The target is Pentapeptide from Helianthus annuus, possibly one domain of the full protein.

Target sequence: MLAAMFSGRHTLCKDSEKCLKGVDFSFASLRKVIFSGANLHHAQFQGADAENTNFQNATLTGCEFTKANLRGALLAGANLRNANLHCSQLCNVDLRSARLEGAKMRKANLKGANLQRACLVGVDLTDTVSNFDS

Starting binder sequence: DELEEFFESFFSLLSIIVKMGENNLAELLKLLRKGPDDPDGRKEAEEKMKRFVRILARLFSQMLEMVEEFIKSLQ

This is the structural model for those sequences.
Amino acid sequence: MLAAMFSGRHTLCKDSEKCLKGVDFSFASLRKVIFSGANLHHAQFQGADAENTNFQNATLTGCEFTKANLRGALLAGANLRNANLHCSQLCNVDLRSARLEGAKMRKANLKGANLQRACLVGVDLTDTVSNFDS
Amino acid sequence: DELEEFFESFFSLLSIIVKMGENNLAELLKLLRKGPDDPDGRKEAEEKMKRFVRILARLFSQMLEMVEEFIKSLQ
């Protein structure tokens, strides 16, 4: 019922950036949820199942993704500055043009991730699994 | 315009709530199919439901704040 009513894609505007700051989604099931353009500044996603979740162009600065499942997530254009992605599953994630300055990605699994035009200045990539053949 | 942007944001937040509800309902039903002889499954379902309700309450509160701020911007 509600899903049918709102199943279409929505273009998020700047005002949606105020809705989700600091929300605790830890251990939540977020598969295929659409957060595109959302303001998720400092939101908590520790241990969350965010497989195939859409974060395109979202503000994710300072977010906690420790041990989160982000397999296949859409993060193109997302702002992940200073986010904590320690031990997260990022297989096949789309990070094109993402901003990752200062992000912590120790032990993250980046196999198959698309990092074209991503900014990785100051990123901690210690012990990651990745395809850095570009 | 600003009114259209507000309603697009409002309904986008609502769609998040709906999708999370679908995800959590499916998981809850899987756990409850184990029946009364699975106390670990019932405890897990209870914790998932508590977490979902807590998140839902937060999201509705955010929706109300968004509406209030929009009305103030019309002043």

All structures and binding outcomes here are computed predictions, and none comes from an experiment.

## Round 1: E8T and I16Y

In the binder's first helix, Glu8 grazes target Thr11, and Ile16 packs against target Val33 and Phe35. Evaluated together, E8T and I16Y are predicted to hurt binding, so the starting design remains the reference, the best so far. The variant has no reliable pose. Tyrosine may be too bulky for this hydrophobic spot, but either substitution could be responsible.

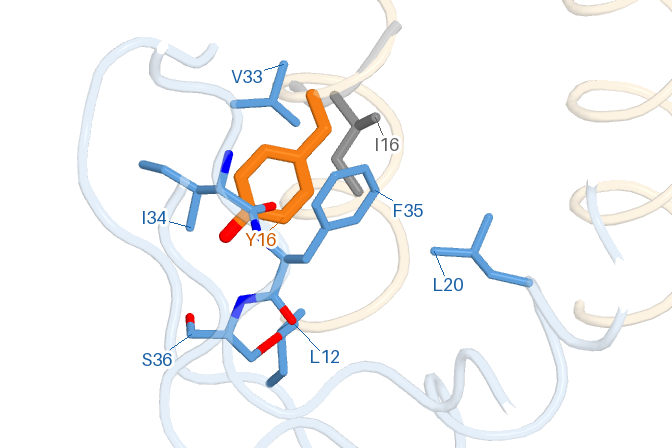
I16Y near target Val33 and Phe35, with the old side chain gray, the new one orange and target residues blue. These views use one predicted model apiece and draw its polar contacts as dashes; the text goes by what most predictions agree on, which may be fewer bonds.

## Round 2: L13Y

Leu13, also in the first helix, lightly touches target Leu20. The predicted call on L13Y is essentially no change in binding, and the reference stays. Tyr13 packs more fully on that leucine and the pose shifts, so the extra contact apparently brings no net benefit.

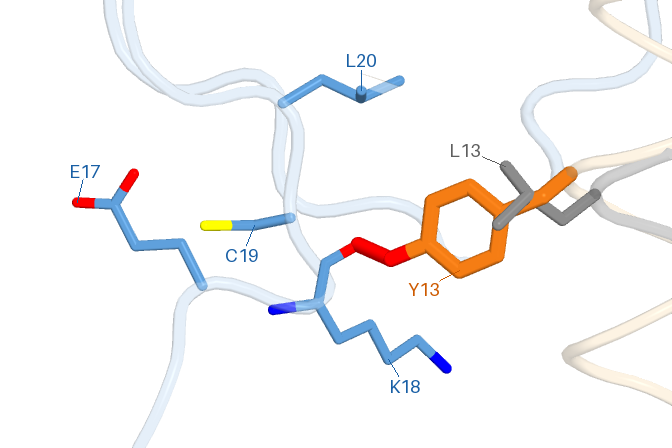
L13Y near target Cys19 and Leu20.

## Round 3: N23D

Binder Asn23 hydrogen-bonds to the backbone of target Arg31. In the N23D variant, predicted recognition of the target is poorer than in the reference. No dependable pose emerges. Aspartate matches asparagine in size but lacks its amide NH2, suggesting that the target backbone needs a hydrogen-bond donor here.

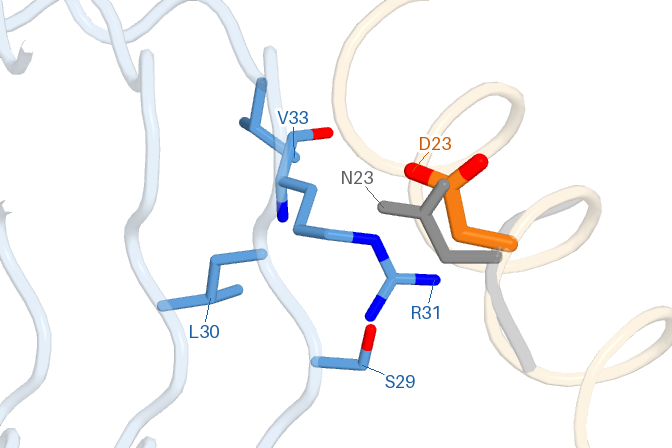
N23D near target Ser29 and Arg31.

## Round 4: E5T

E5T replaces a glutamate near the binder's N-terminus that has no lasting target contact. The modelled hold on the target becomes tighter, and this variant is the new reference. Thr5 brushes target Asp15, the pose shifts, and binder Asn23 now packs against target Arg31. Removing a negative charge near an acidic stretch of the target may be what helps.

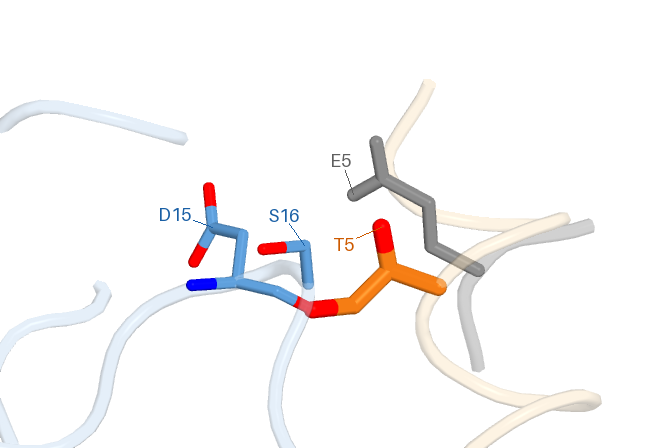
E5T near target Asp15 and Ser16.

## Round 5: L59A

Leu59, in the binder's second helix, makes only glancing contact with target Leu20. What L59A produces is much weaker predicted binding, and it is dropped. The pose becomes uncertain. So small a contact hardly explains the loss, though the leucine may also brace the binder's helices.

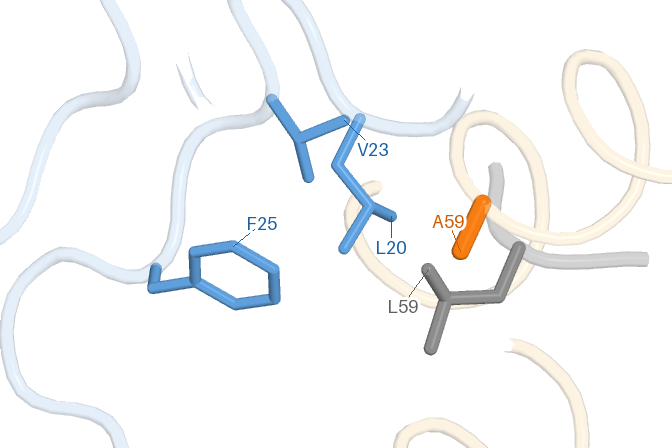
L59A near target Leu20, Val23 and Phe25.

## Round 6: I55H

One turn earlier in that helix, Ile55 rests against target Phe25. I55H is evaluated and predicted to hurt binding, so isoleucine stays. The variant cannot be placed with confidence. A polar imidazole is probably a poor replacement for a hydrocarbon side chain against this aromatic ring.

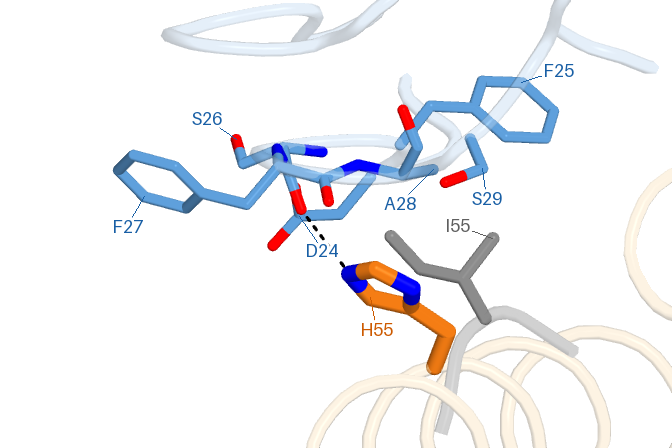
I55H near target Phe25 and Phe27.

## Round 7: K19D

Lys19, in the first helix, lies against target Lys32 and Val33. For K19D, the prediction is reduced binding, leaving the reference unchanged. No reliable pose is found. Although an acid might seem a good partner for the target's lysine, aspartate lacks the long aliphatic stem that probably does the packing.

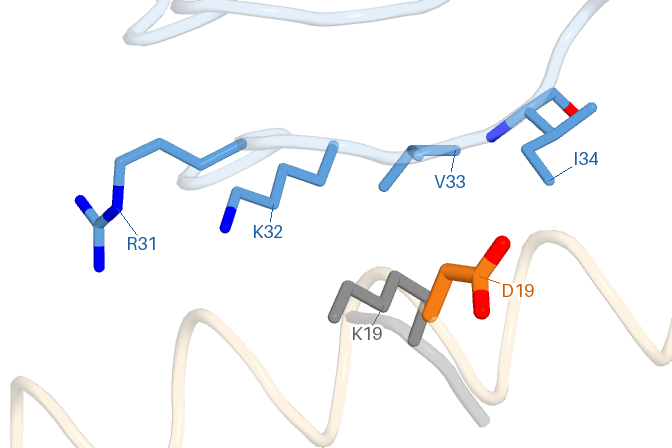
K19D near target Lys32 and Val33.

## Round 8: S12F

Binder Ser12 sets its small side chain against target Lys18. With S12F, predicted recognition is greatly improved, and the variant becomes the reference. In a shifted pose, Phe12 packs against target Lys18, Leu20, Phe35 and Ala38. The ring likely fills a hydrophobic hollow that serine left open, outweighing a new like-charge approach between binder Glu8 and target Glu17.

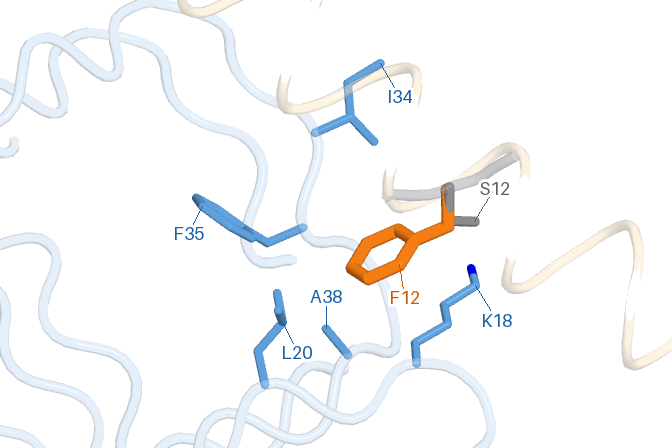
S12F among target Lys18, Leu20, Phe35 and Ala38.

## Round 9: K19Q

K19Q alters the binder lysine that still packs against target Lys32 and Val33. The computed hold on the target is far looser, so lysine is retained. As the pose shifts, Gln19 keeps the Val33 contact and hydrogen-bonds to the backbone of target Ile34, but loses Lys32. The new bond apparently cannot replace lysine's longer reach.

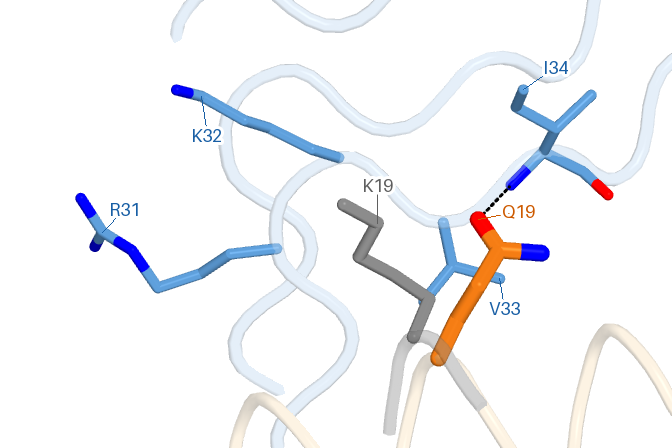
K19Q near target Lys32, Val33 and Ile34.

## Round 10: K72E

Lys72, near the binder's C-terminus, has no persistent target contact. K72E produces essentially unaltered predicted binding and is not carried forward. Glu72 is equally uninvolved, which probably explains why reversing the charge matters so little.

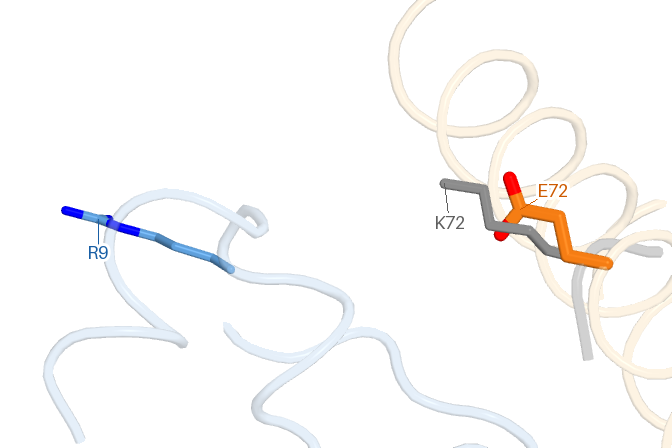
K72E with target Arg9.

## Round 11: M20A and N23F

Binder Met20 packs against target Leu30, while Asn23 nestles against target Ser29 and Arg31 and hydrogen-bonds to both backbones. When M20A and N23F are evaluated together, predicted binding suffers badly, and neither is kept. The pose is left unresolved. Alanine removes hydrophobic reach and phenylalanine removes side-chain hydrogen bonding, so either or both could be the cause.

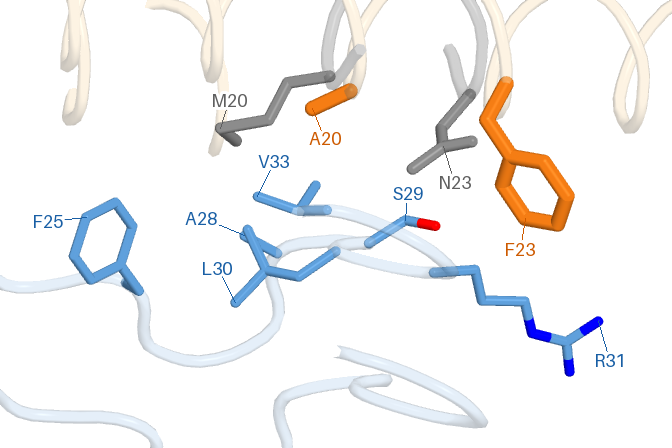
M20A and N23F near target Ser29, Leu30 and Arg31.

## Round 12: T5R and E69N

At opposite ends of the binder, Thr5 now contacts target Glu17 and Glu69 contacts target Phe6. The predicted call on T5R with E69N is little change in binding, so the reference stands. Neither new residue holds a steady contact, and binder Glu8 no longer sits close to target Glu17. The lost packing may be minor, or offset by reduced repulsion.

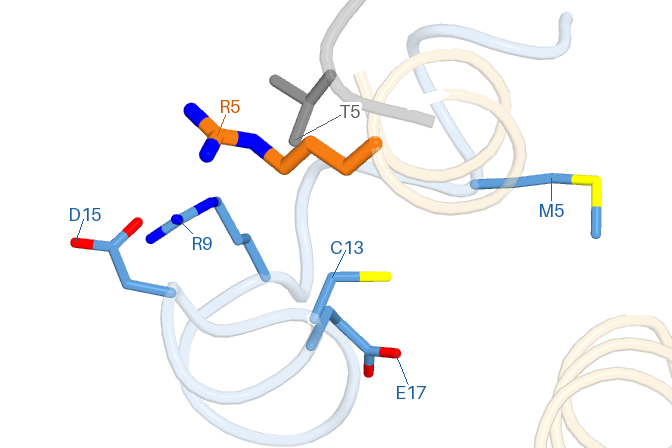
T5R with target Asp15 and Glu17.

## Round 13: M20V

M20V shortens the binder methionine that packs against target Leu30. Predicted recognition is far poorer than in the reference, which is kept. Val20 only skims target Ser29, Leu30 and Val33. In the shifted pose, binder Asn24 gains packing and a hydrogen bond with target Ser29, but binder Leu13 loses its packing on target Leu20. Valine is hydrophobic, yet probably too short here.

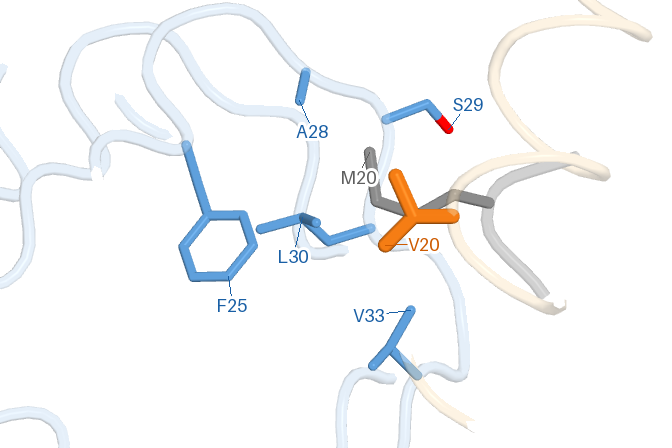
M20V near target Ser29, Leu30 and Val33.

## Round 14: E2D

E2D trims an acidic side chain at the binder's tip that makes no regular target contact. The modelled hold is neither noticeably tighter nor looser, and Glu2 stays. Asp2 also remains free of the target, so little effect is expected.

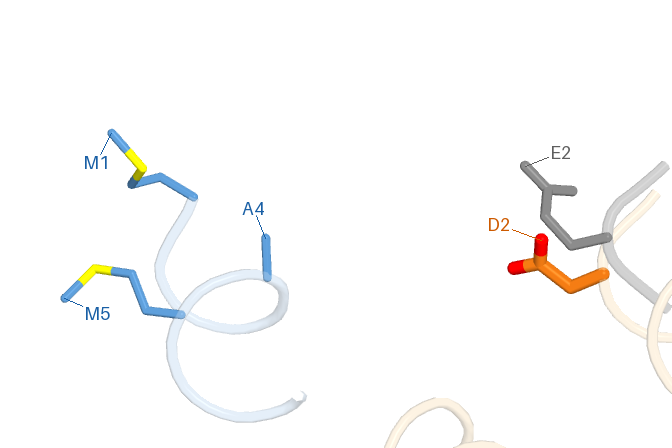
E2D with target Met1, Ala4 and Met5.

## Round 15: M20V and E65R

Binder Met20 packs against target Leu30, whereas Glu65, in the second helix, has no stable contact. Combining M20V and E65R produces weaker predicted binding, and both are discarded.

Val20 meets target Ala28 in a shifted pose. Binder Leu13 and Ile16 take over from Ile55 on target Phe25, and binder Ser9 bonds to the backbone of target Cys19. Binder Lys19 and Asn23 lose their packing on target Lys32 and Ser29, respectively. The loss is milder than with M20V alone, but Arg65 makes no steady contact that would explain this.

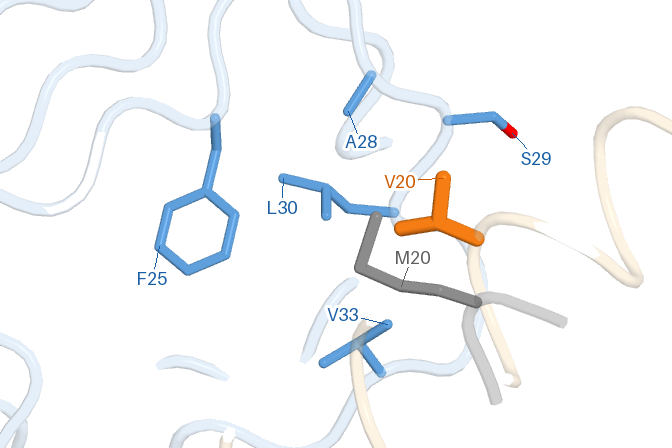
M20V near target Phe25, Ala28 and Leu30.

## Round 16: E27D and R42I

Glu27, in the first helix, now only brushes target Ser29, and Arg42, in the second, has no consistent contact. Evaluated as a pair, E27D and R42I are predicted to help binding, and both enter the reference.

Asp27 hydrogen-bonds to target Ser29 and forms a salt bridge with target Arg31, while binder Met20 regains packing on target Phe25. Ile42 makes no steady contact. The shorter acid may position its carboxylate better, but neither substitution is tested alone, so the credit cannot be assigned.

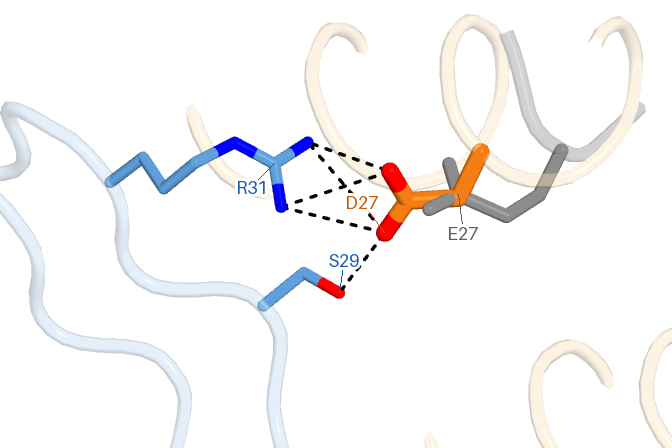
E27D beside target Ser29 and Arg31.

## Round 17: N23W

Binder Asn23 packs against target Ser29 and Arg31 and bonds to both backbones, while its own backbone also bonds to Arg31. For N23W, the prediction is sharply reduced binding, so asparagine stays. Trp23 keeps a bond to the Arg31 backbone and packs against target Arg31 and Lys32, but loses Ser29, to which binder Asn24 now bonds. The bulky indole apparently cannot reproduce the small amide's network.

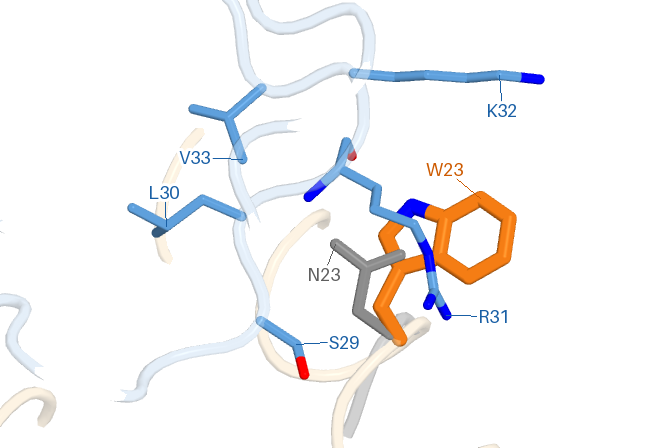
N23W near target Ser29, Arg31 and Lys32.

## Round 18: N23V and R51Y

N23V alters the same asparagine bonded to target Ser29 and Arg31, and R51Y replaces a second-helix arginine lying against target Phe27. Predicted recognition is far poorer than in the reference, and neither is adopted.

Tyr51 still packs on Phe27, but Val23 keeps only packing on Arg31. The pose shifts: binder Ser9 engages target Cys19, binder Leu13 replaces Met20 and Ile55 on target Phe25, and binder Asp27 loses its bond to target Ser29. Losing the amide is a plausible cause, though R51Y may contribute.

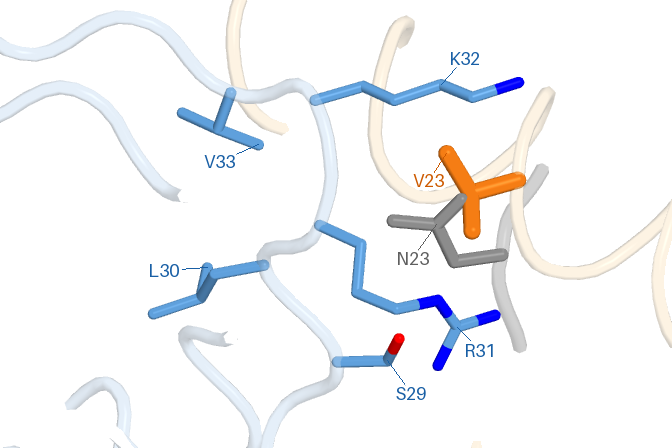
N23V near target Ser29 and Arg31.

## What this target wants

The best design comes from round 16 and carries E5T, S12F, E27D and R42I. It has a confidently modelled interface and is predicted to bind far better than the starting design.

Final binder sequence: DELETFFESFFFLLSIIVKMGENNLADLLKLLRKGPDDPDGIKEAEEKMKRFVRILARLFSQMLEMVEEFIKSLQ

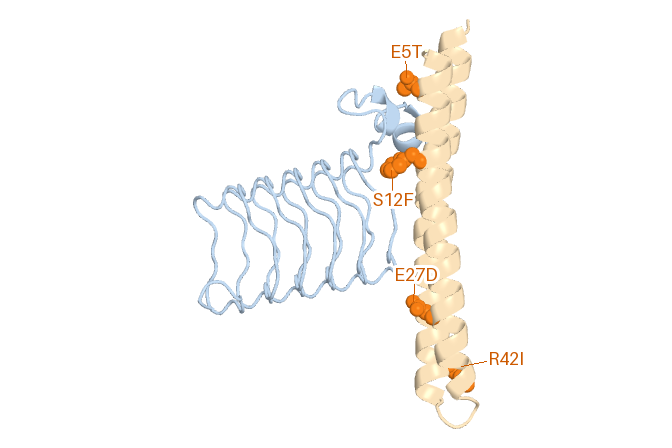
The whole final complex, with the target pale blue, the binder pale orange and side chains that differ from the start as orange spheres.

The predictions favor hydrophobic side chains against the target's loops. Binder Phe12, the source of the largest gain, packs against target Lys18, Leu20, Phe35 and Ala38. Nearby, binder Ile16 covers target Val33 and Phe35, and the long binder Met20 reaches target Phe25 and Leu30. In the second helix, the predictions favor keeping Ile55 and Leu59.

At the polar edge, they favor binder Lys19 along target Lys32 and Val33, and a small amide, Asn23, against the backbones of target Ser29 and Arg31. An acid at binder position 27 can engage both of those residues, although Asp27's benefit is seen only alongside Ile42. At binder position 5, threonine is preferred to glutamate.

The predictions argue against shortening binder residues 19, 20 or 59, putting histidine at 55, or giving position 23 an acidic or bulky hydrophobic side chain. The substitutions tried at positions 2, 13 and 72 make little predicted difference.